# Editing a minibinder against an HTH MerR-type domain protein

The target is an HTH merR-type domain-containing protein from Actinomycetes.

Target sequence: MRIGELVRRTGVRERLLRYYEEQGLLHPVRRPSGYREYSEADVARVRNIRTLLSAGLGTATIAGVLPCMVDLGNGLAPACVDLLPELYRERDRITTAIDEMTATRKVLDGIIAATIPHADEVAEALAREG

Starting binder: GNYKLEPKVKEAMLSFAEIKIAHLEQVRKIAKESPKDKSKVLKEVAKLLKEVRELIEKIKNGELSEKQVLEIIKEISEKMRKASKEAFQ

Structure prediction before any mutation:
Amino acid sequence: MRIGELVRRTGVRERLLRYYEEQGLLHPVRRPSGYREYSEADVARVRNIRTLLSAGLGTATIAGVLPCMVDLGNGLAPACVDLLPELYRERDRITTAIDEMTATRKVLDGIIAATIPHADEVAEALAREG
Amino acid sequence: GNYKLEPKVKEAMLSFAEIKIAHLEQVRKIAKESPKDKSKVLKEVAKLLKEVRELIEKIKNGELSEKQVLEIIKEISEKMRKASKEAFQ
Repeated sequence: MRIGELVRRTGVRERLLRYYEEQGLLHPVRRPSGYREYSEADVARVRNIRTLLSAGLGTATIAGVLPCMVDLGNGLAPACVDLLPELYRERDRITTAIDEMTATRKVLDGIIAATIPHADEVAEALAREG
Repeated sequence: GNYKLEPKVKEAMLSFAEIKIAHLEQVRKIAKESPKDKSKVLKEVAKLLKEVRELIEKIKNGELSEKQVLEIIKEISEKMRKASKEAFQ
């Protein structure tokens, strides 16, 4: 299939598909006439790249892990045990980011609580004066 | 030998082996659909499928220790990764 059909099948813009090729994630065949030819495997590969990007992985990491990813119908699974340390490292990075955001929210909650102490009492007093 | 693997460990090892079969079948499909000649990849995938199926039977029959299963899984995983990369190229 040509790149226009791949765009239609995946919903991914042509410029982004060319970027995936530049990053070594797609390997279309170049025909003598100059157009790129894609297969059914490329449709699935683009979808897998999108899933891994949505998991927060960069394209360099995706190039390393993608050869050992398998689609089990309801999601991707790693088929190689040597991927696990790399995946755990990324999970730990995400966990750290969540902890930092949680701490930031807790600080903001404290500021809000200090700003509007007795909000219930103030709201009741305003309602009586009306 | 006659090894009695912990039931949870045996179940996990069988599950990992089944995932390898699914992966190898995907690599085979990619290689068959490639416009390039991937006959070497297809031959390697056929060999690896046989090795994984034999591993499954040996695990079920208690012929391997946990350490032996993990060593075989690691070796197969390295070959699978290489075959998968070659199928996509």

All structures and binding effects described here are computed predictions, not measurements.

## 1. Ala22Ile, Glu33Ile and Ser84Tyr

On binder helix 1, Ala22 grazes the target's Val70 and Leu72, and Glu33 its Glu40. Ser84, on helix 3, rests against target Pro67 and hydrogen-bonds to its backbone. Replacing all three gives a large predicted loss, so the starting design remains the parent. No reliable pose emerges. Tyrosine may be too big for the serine's place, but this mutant cannot separate the edits.

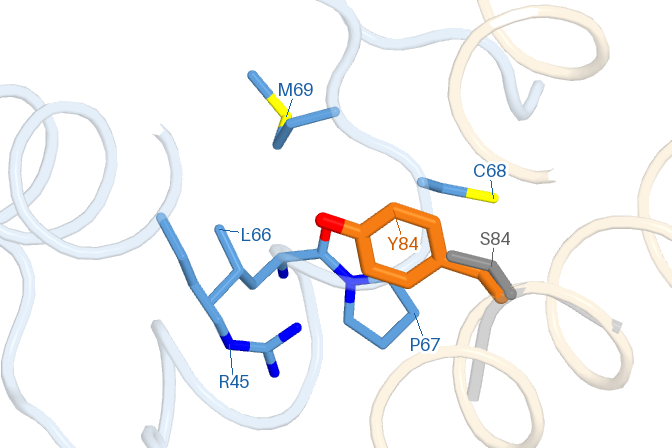
Ser84Tyr laid onto the parent's pose near target Arg45 and Pro67, with the old side chain gray, the new one orange and target residues blue. Here and below, any dashes link polar atoms that lie close in one sampled model; only those that persist from model to model count as bonds in the text.

## 2. Ser84Leu

Here only binder Ser84 changes, giving up the hydroxyl it presents to target Pro67. The mutant is predicted to bind far worse and cannot be placed with confidence. Both bulky replacements tried suggest that this close approach to the target backbone needs a small hydrogen-bond donor.

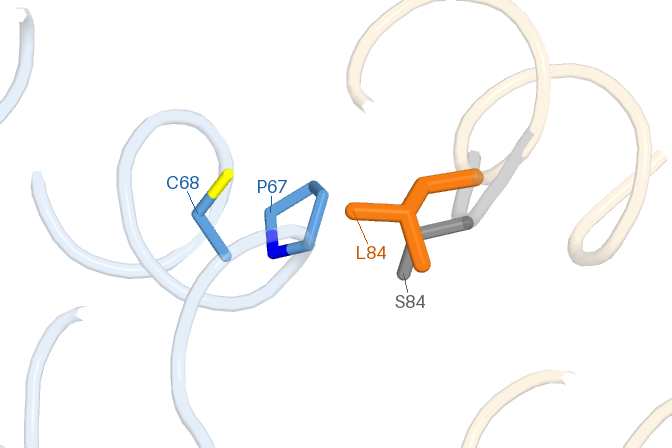
Ser84Leu laid onto the parent's pose, beside target Pro67 and Cys68.

## 3. Lys20Met, Lys60Glu and Phe88Gln

In the parent, Lys20 hydrogen-bonds to the backbone of target Ala79, Lys60 on helix 2 has no stable target contact, and Phe88 lies against target Arg45. The mutant comes out ahead in the prediction and becomes the parent, with all three edits.

Gln88 keeps the packing on Arg45 and adds a hydrogen bond to it. Met20 only brushes Ala79, while nearby binder Phe16 now settles against target Ala79, Cys80 and Val81. Either region could supply the gain, so no single edit gets the credit.

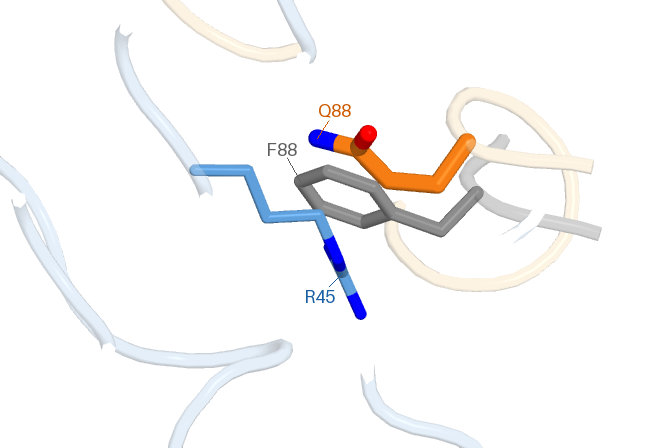
Phe88Gln beside target Arg45.

## 4. His23Phe

Binder His23, on helix 1, hydrogen-bonds to the backbone of target Pro67 and nestles among the target's Cys68, Val70 and Ala79. Phenylalanine is predicted to be strongly deleterious. There is no trustworthy pose to inspect, but the new ring cannot make that hydrogen bond, which this particular parent may depend on.

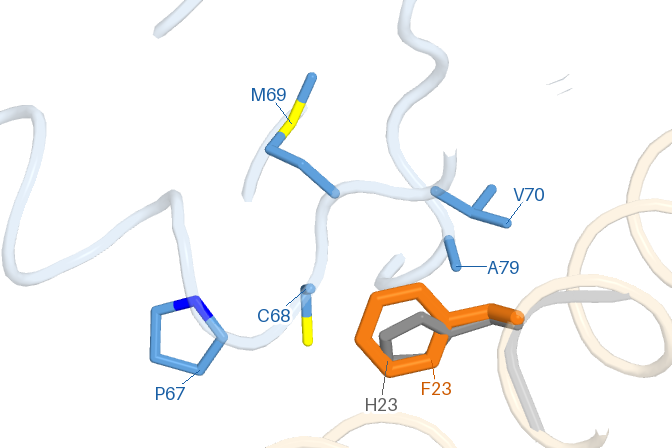
His23Phe overlaid on the parent's pose, with target Pro67, Cys68, Val70 and Ala79.

## 5. Phe16Val

The ring of binder Phe16 covers target Ala79, Cys80 and Val81. With valine there, the design falls far behind in the prediction. Its placement becomes uncertain, probably because a short, branched side chain cannot span this nonpolar patch and also suits a helix less well.

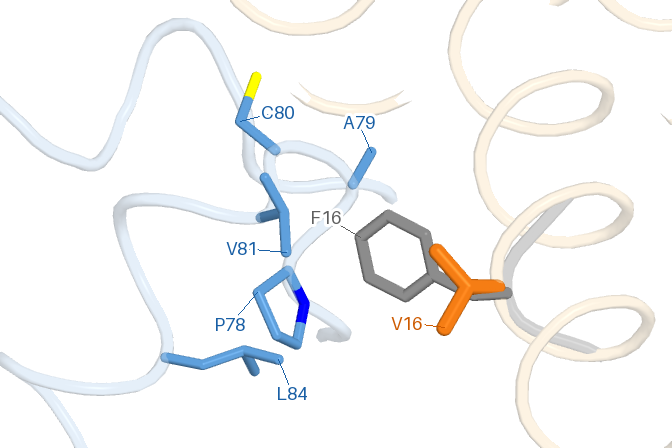
Phe16Val overlaid on the parent's pose, with target Ala79, Cys80, Val81 and Leu84.

## 6. Ala22Lys, Ser77Thr and Met80Leu

Binder Ala22 lightly touches target Val70 and Leu72. On helix 3, Ser77 sits against target Cys80 and hydrogen-bonds to the backbone of target Val81, while Met80 leans on target Ala79. Together the edits bring a large predicted loss, with no dependable pose. Threonine's extra methyl may crowd a tight backbone contact, though the added charge or the branched leucine could equally be responsible.

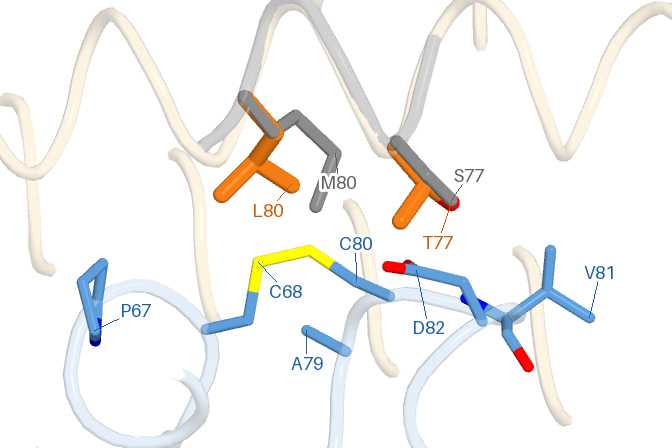
Ser77Thr and Met80Leu laid onto the parent's pose, near target Ala79, Cys80 and Val81.

## 7. His23Phe, Gly62Asn and Val69Ile

Binder His23, the partner of the target's Pro67 backbone, changes along with loop residue Gly62 and helix 3 residue Val69, neither in steady contact with the target. Predicted binding is much worse, and the complex is poorly defined. His23Phe alone does the same to this parent, so the other edits need not be blamed, but they offer no rescue.

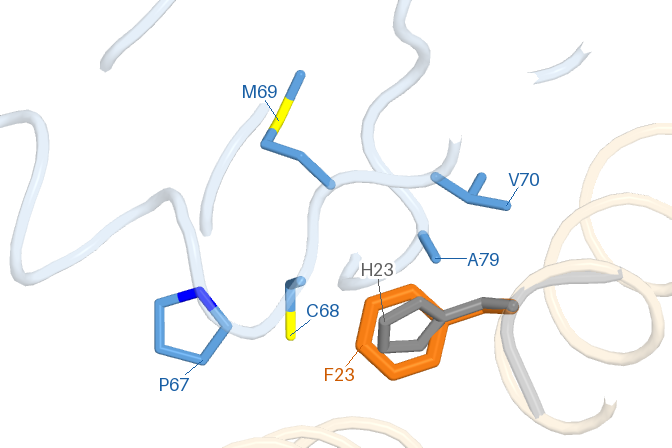
His23Phe laid onto the parent's pose, beside target Pro67 through Val70 and Ala79.

## 8. Gln88Ile

Near the end of helix 3, binder Gln88 both touches and hydrogen-bonds to target Arg45. Isoleucine gives a predicted gain and is carried forward. It gives up the hydrogen bond but contacts target His27 as well as Arg45. Nonpolar packing across the histidine ring and the arginine's aliphatic stem is plausibly worth more than a polar bond that competes with water.

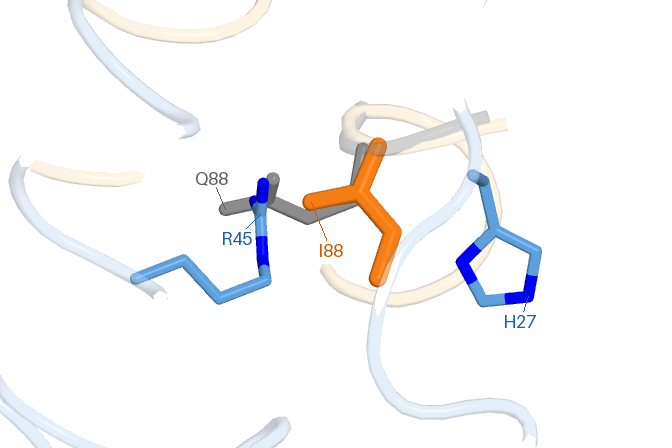
Gln88Ile with target His27 and Arg45.

## 9. Lys36Glu

This edit reverses the charge of binder Lys36, a loop residue with no persistent target contact. The mutant comes out far behind in the prediction and has no reliable pose. Contacts do not explain this. Neighbouring binder Pro35 lies on target Val29, so a negative charge might disturb that loop or its approach, but this is conjecture.

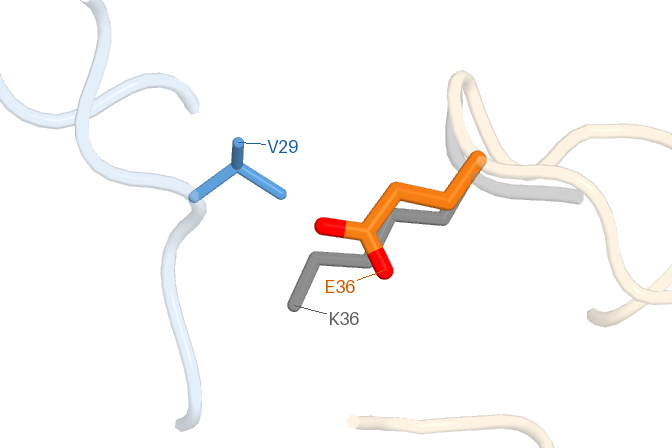
Lys36Glu overlaid on the parent's pose, near target Val29.

## 10. Ile73Met

Binder Ile73, on helix 3, presses against target Val81. The methionine version is predicted to bind better and takes over as parent. Its partner is still Val81, so any advantage presumably comes from fit: an unbranched, flexible chain can mould itself to the valine and is comfortable in a helix.

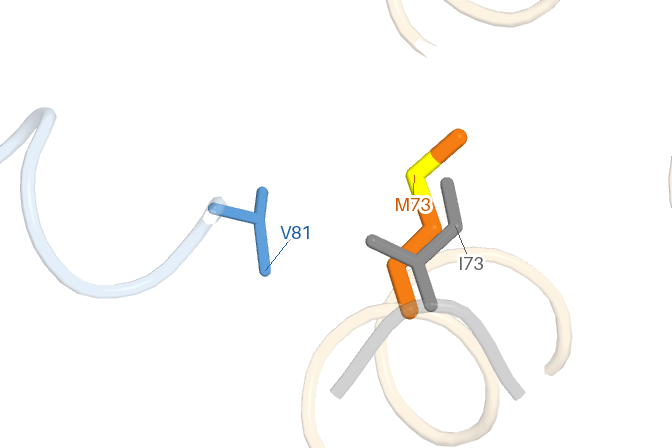
Ile73Met against target Val81.

## 11. His23Trp, Ser77Trp and Arg81Ile

Binder His23 and Ser77 hydrogen-bond to the target backbone at Pro67 and Val81, respectively. Binder Arg81 lies along target Cys68 and Cys80 and forms a salt bridge with target Asp82. The combination is predicted to be severely deleterious, and no convincing complex forms. Two tryptophans probably overfill the interface while isoleucine removes the charge pair, though their shares are unknown.

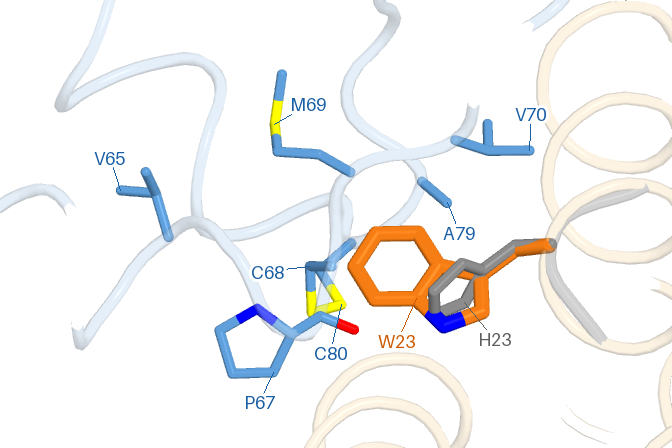
His23Trp laid onto the parent's pose, among target Pro67, Cys68, Val70, Ala79 and Cys80.

## 12. Met13Phe, His23Phe and Arg81Lys

Binder Met13 has no regular target partner, whereas His23 bonds to target Pro67 and Arg81 pairs with target Asp82. The result is a large predicted loss, without a credible pose. Lysine keeps the positive charge, but its suitability cannot be judged here, because His23Phe was enough to undo an earlier parent.

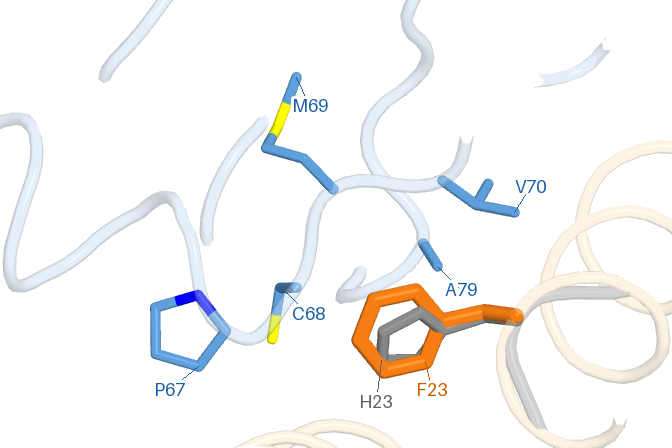
His23Phe superimposed on the parent's pose, near target Pro67, Cys68, Val70 and Ala79.

## 13. Arg81His

Binder Arg81 now changes alone, testing its contacts with target Cys68, Cys80 and Asp82. This mutant is predicted to bind worse. His81 hydrogen-bonds to the backbone of target Gly64 and touches the target's Pro67 and Cys68, but the salt bridge and the Cys80 contact are gone. The new interactions apparently do not repay the loss of arginine's reach and charge.

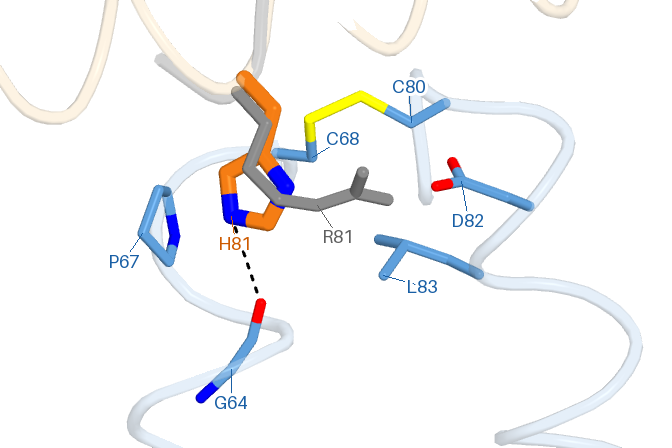
Arg81His with target Gly64, Pro67, Cys68, Cys80 and Asp82.

## 14. Ile30Glu

On helix 1, binder Ile30 only skims target Ala41. Glutamate is predicted to be neutral, and the parent stays. Glu30 does form a salt bridge with target Arg45, but the cost of stripping water from both charges may cancel its benefit.

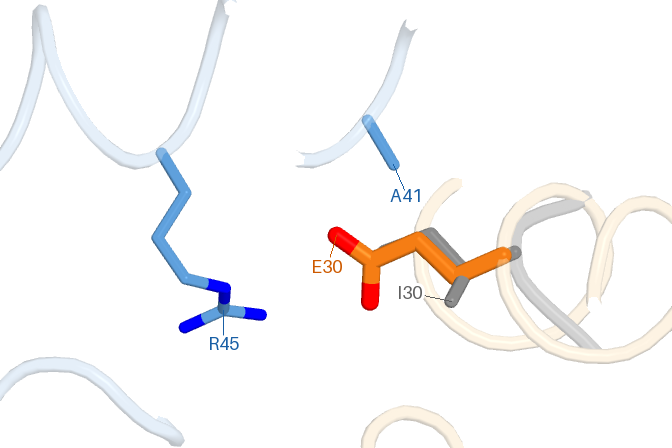
Ile30Glu with target Ala41 and Arg45.

## 15. Lys74His

Binder Lys74, on helix 3, makes glancing contact with target Val81. Histidine comes out about level in the prediction and is not kept. Its ring lies more fully against Val81, which perhaps adds little because binder Met73 already covers that residue.

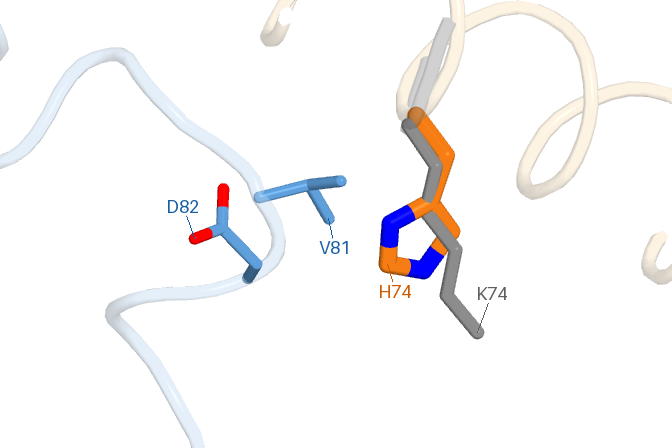
Lys74His beside target Val81 and Asp82.

## 16. Gln89Lys

The binder's terminal Gln89 just reaches target His27. Swapping in lysine leaves predicted binding essentially unchanged, and the parent stands. Lys89 holds no steady contact, suggesting that the original touch from this chain end contributes little.

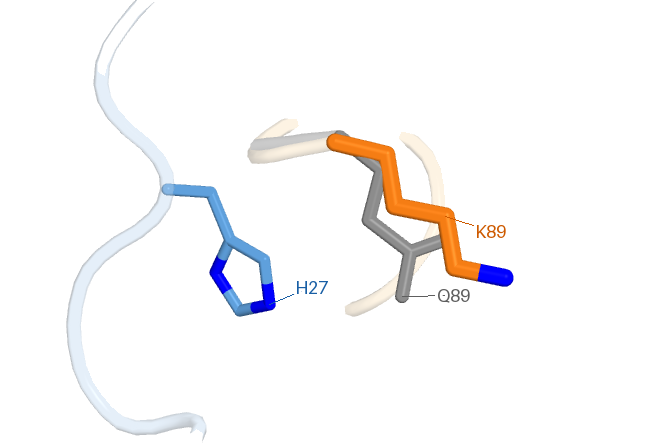
Gln89Lys near target His27.

## 17. Ser15Glu, His23Phe and Ile88Tyr

Binder Ser15 has no stable target contact, His23 hydrogen-bonds to target Pro67, and Ile88 meets target His27 and Arg45. The trio is predicted to be neutral and is not carried forward.

Phe23 loses the hydrogen bond but fits against target Pro67, Cys68, Met69, Val70 and Ala79. Tyr88 keeps Arg45 and trades His27 for target Ala41, while binder Ser84 stops packing against Pro67. Phenylalanine at 23 is therefore tolerable in some settings, perhaps through broader packing. Whether the companion edits or the inherited Met73 permit this is unresolved.

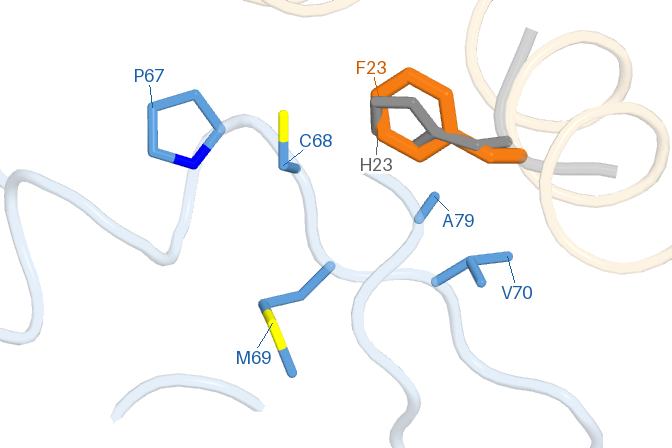
His23Phe among target Pro67, Cys68, Met69, Val70 and Ala79.

## 18. Lys36Met

Binder Lys36, without a steady target partner, is replaced by an uncharged chain of similar length. There is no appreciable predicted gain or loss, so the parent is retained. Met36 also makes no lasting contact. The positive charge seems dispensable, which points to glutamate itself as the trouble in Lys36Glu, although the parents differ.

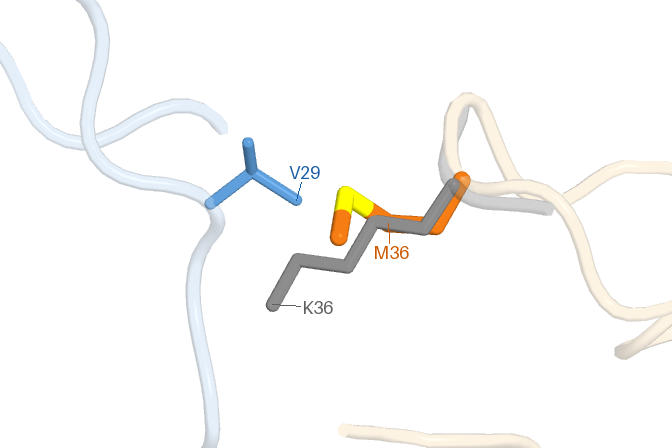
Lys36Met near target Val29.

## The best design and what the target wants

The best design is mutant 10, which carries Lys20Met, Lys60Glu, Ile73Met and Phe88Ile relative to the start. It is predicted to bind far better than the starting design, with a confidently modelled interface.

Final binder: GNYKLEPKVKEAMLSFAEIMIAHLEQVRKIAKESPKDKSKVLKEVAKLLKEVRELIEKIENGELSEKQVLEIMKEISEKMRKASKEAIQ

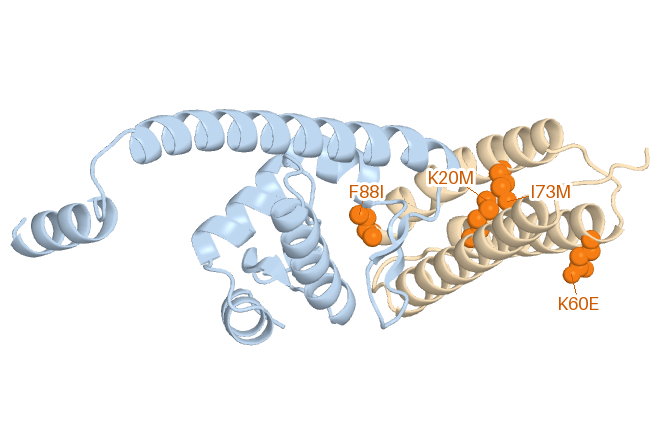
The whole final complex, with the target pale blue, the binder pale orange and the side chains that differ from the start as orange spheres.

The predictions favor a binder whose helices 1 and 3 grip two target stretches, Pro67 to Asp71 and Ala79 to Asp82. On the nonpolar side, they favor a large ring at binder position 16, supported by Ile19, Met73 and Met80, over target Ala79, Cys80 and Val81. At binder position 88, isoleucine against target His27 and Arg45 is preferred to glutamine.

The favored polar contacts mostly address the target backbone: binder His23 and Ser84 bond to Pro67, Gln26 to Met69 and Asp71, and Ser77 to Val81. Position 84 is best kept small, as probably is 77, which changed only alongside other edits. Histidine is the dependable choice at 23, and a long, positive arginine at 81 reaches target Asp82.

The predictions disfavor shrinking binder Phe16, enlarging those serines, replacing Arg81 with histidine or putting glutamate at 36. Extra contacts from binder positions 30 and 74 bring no clear predicted benefit.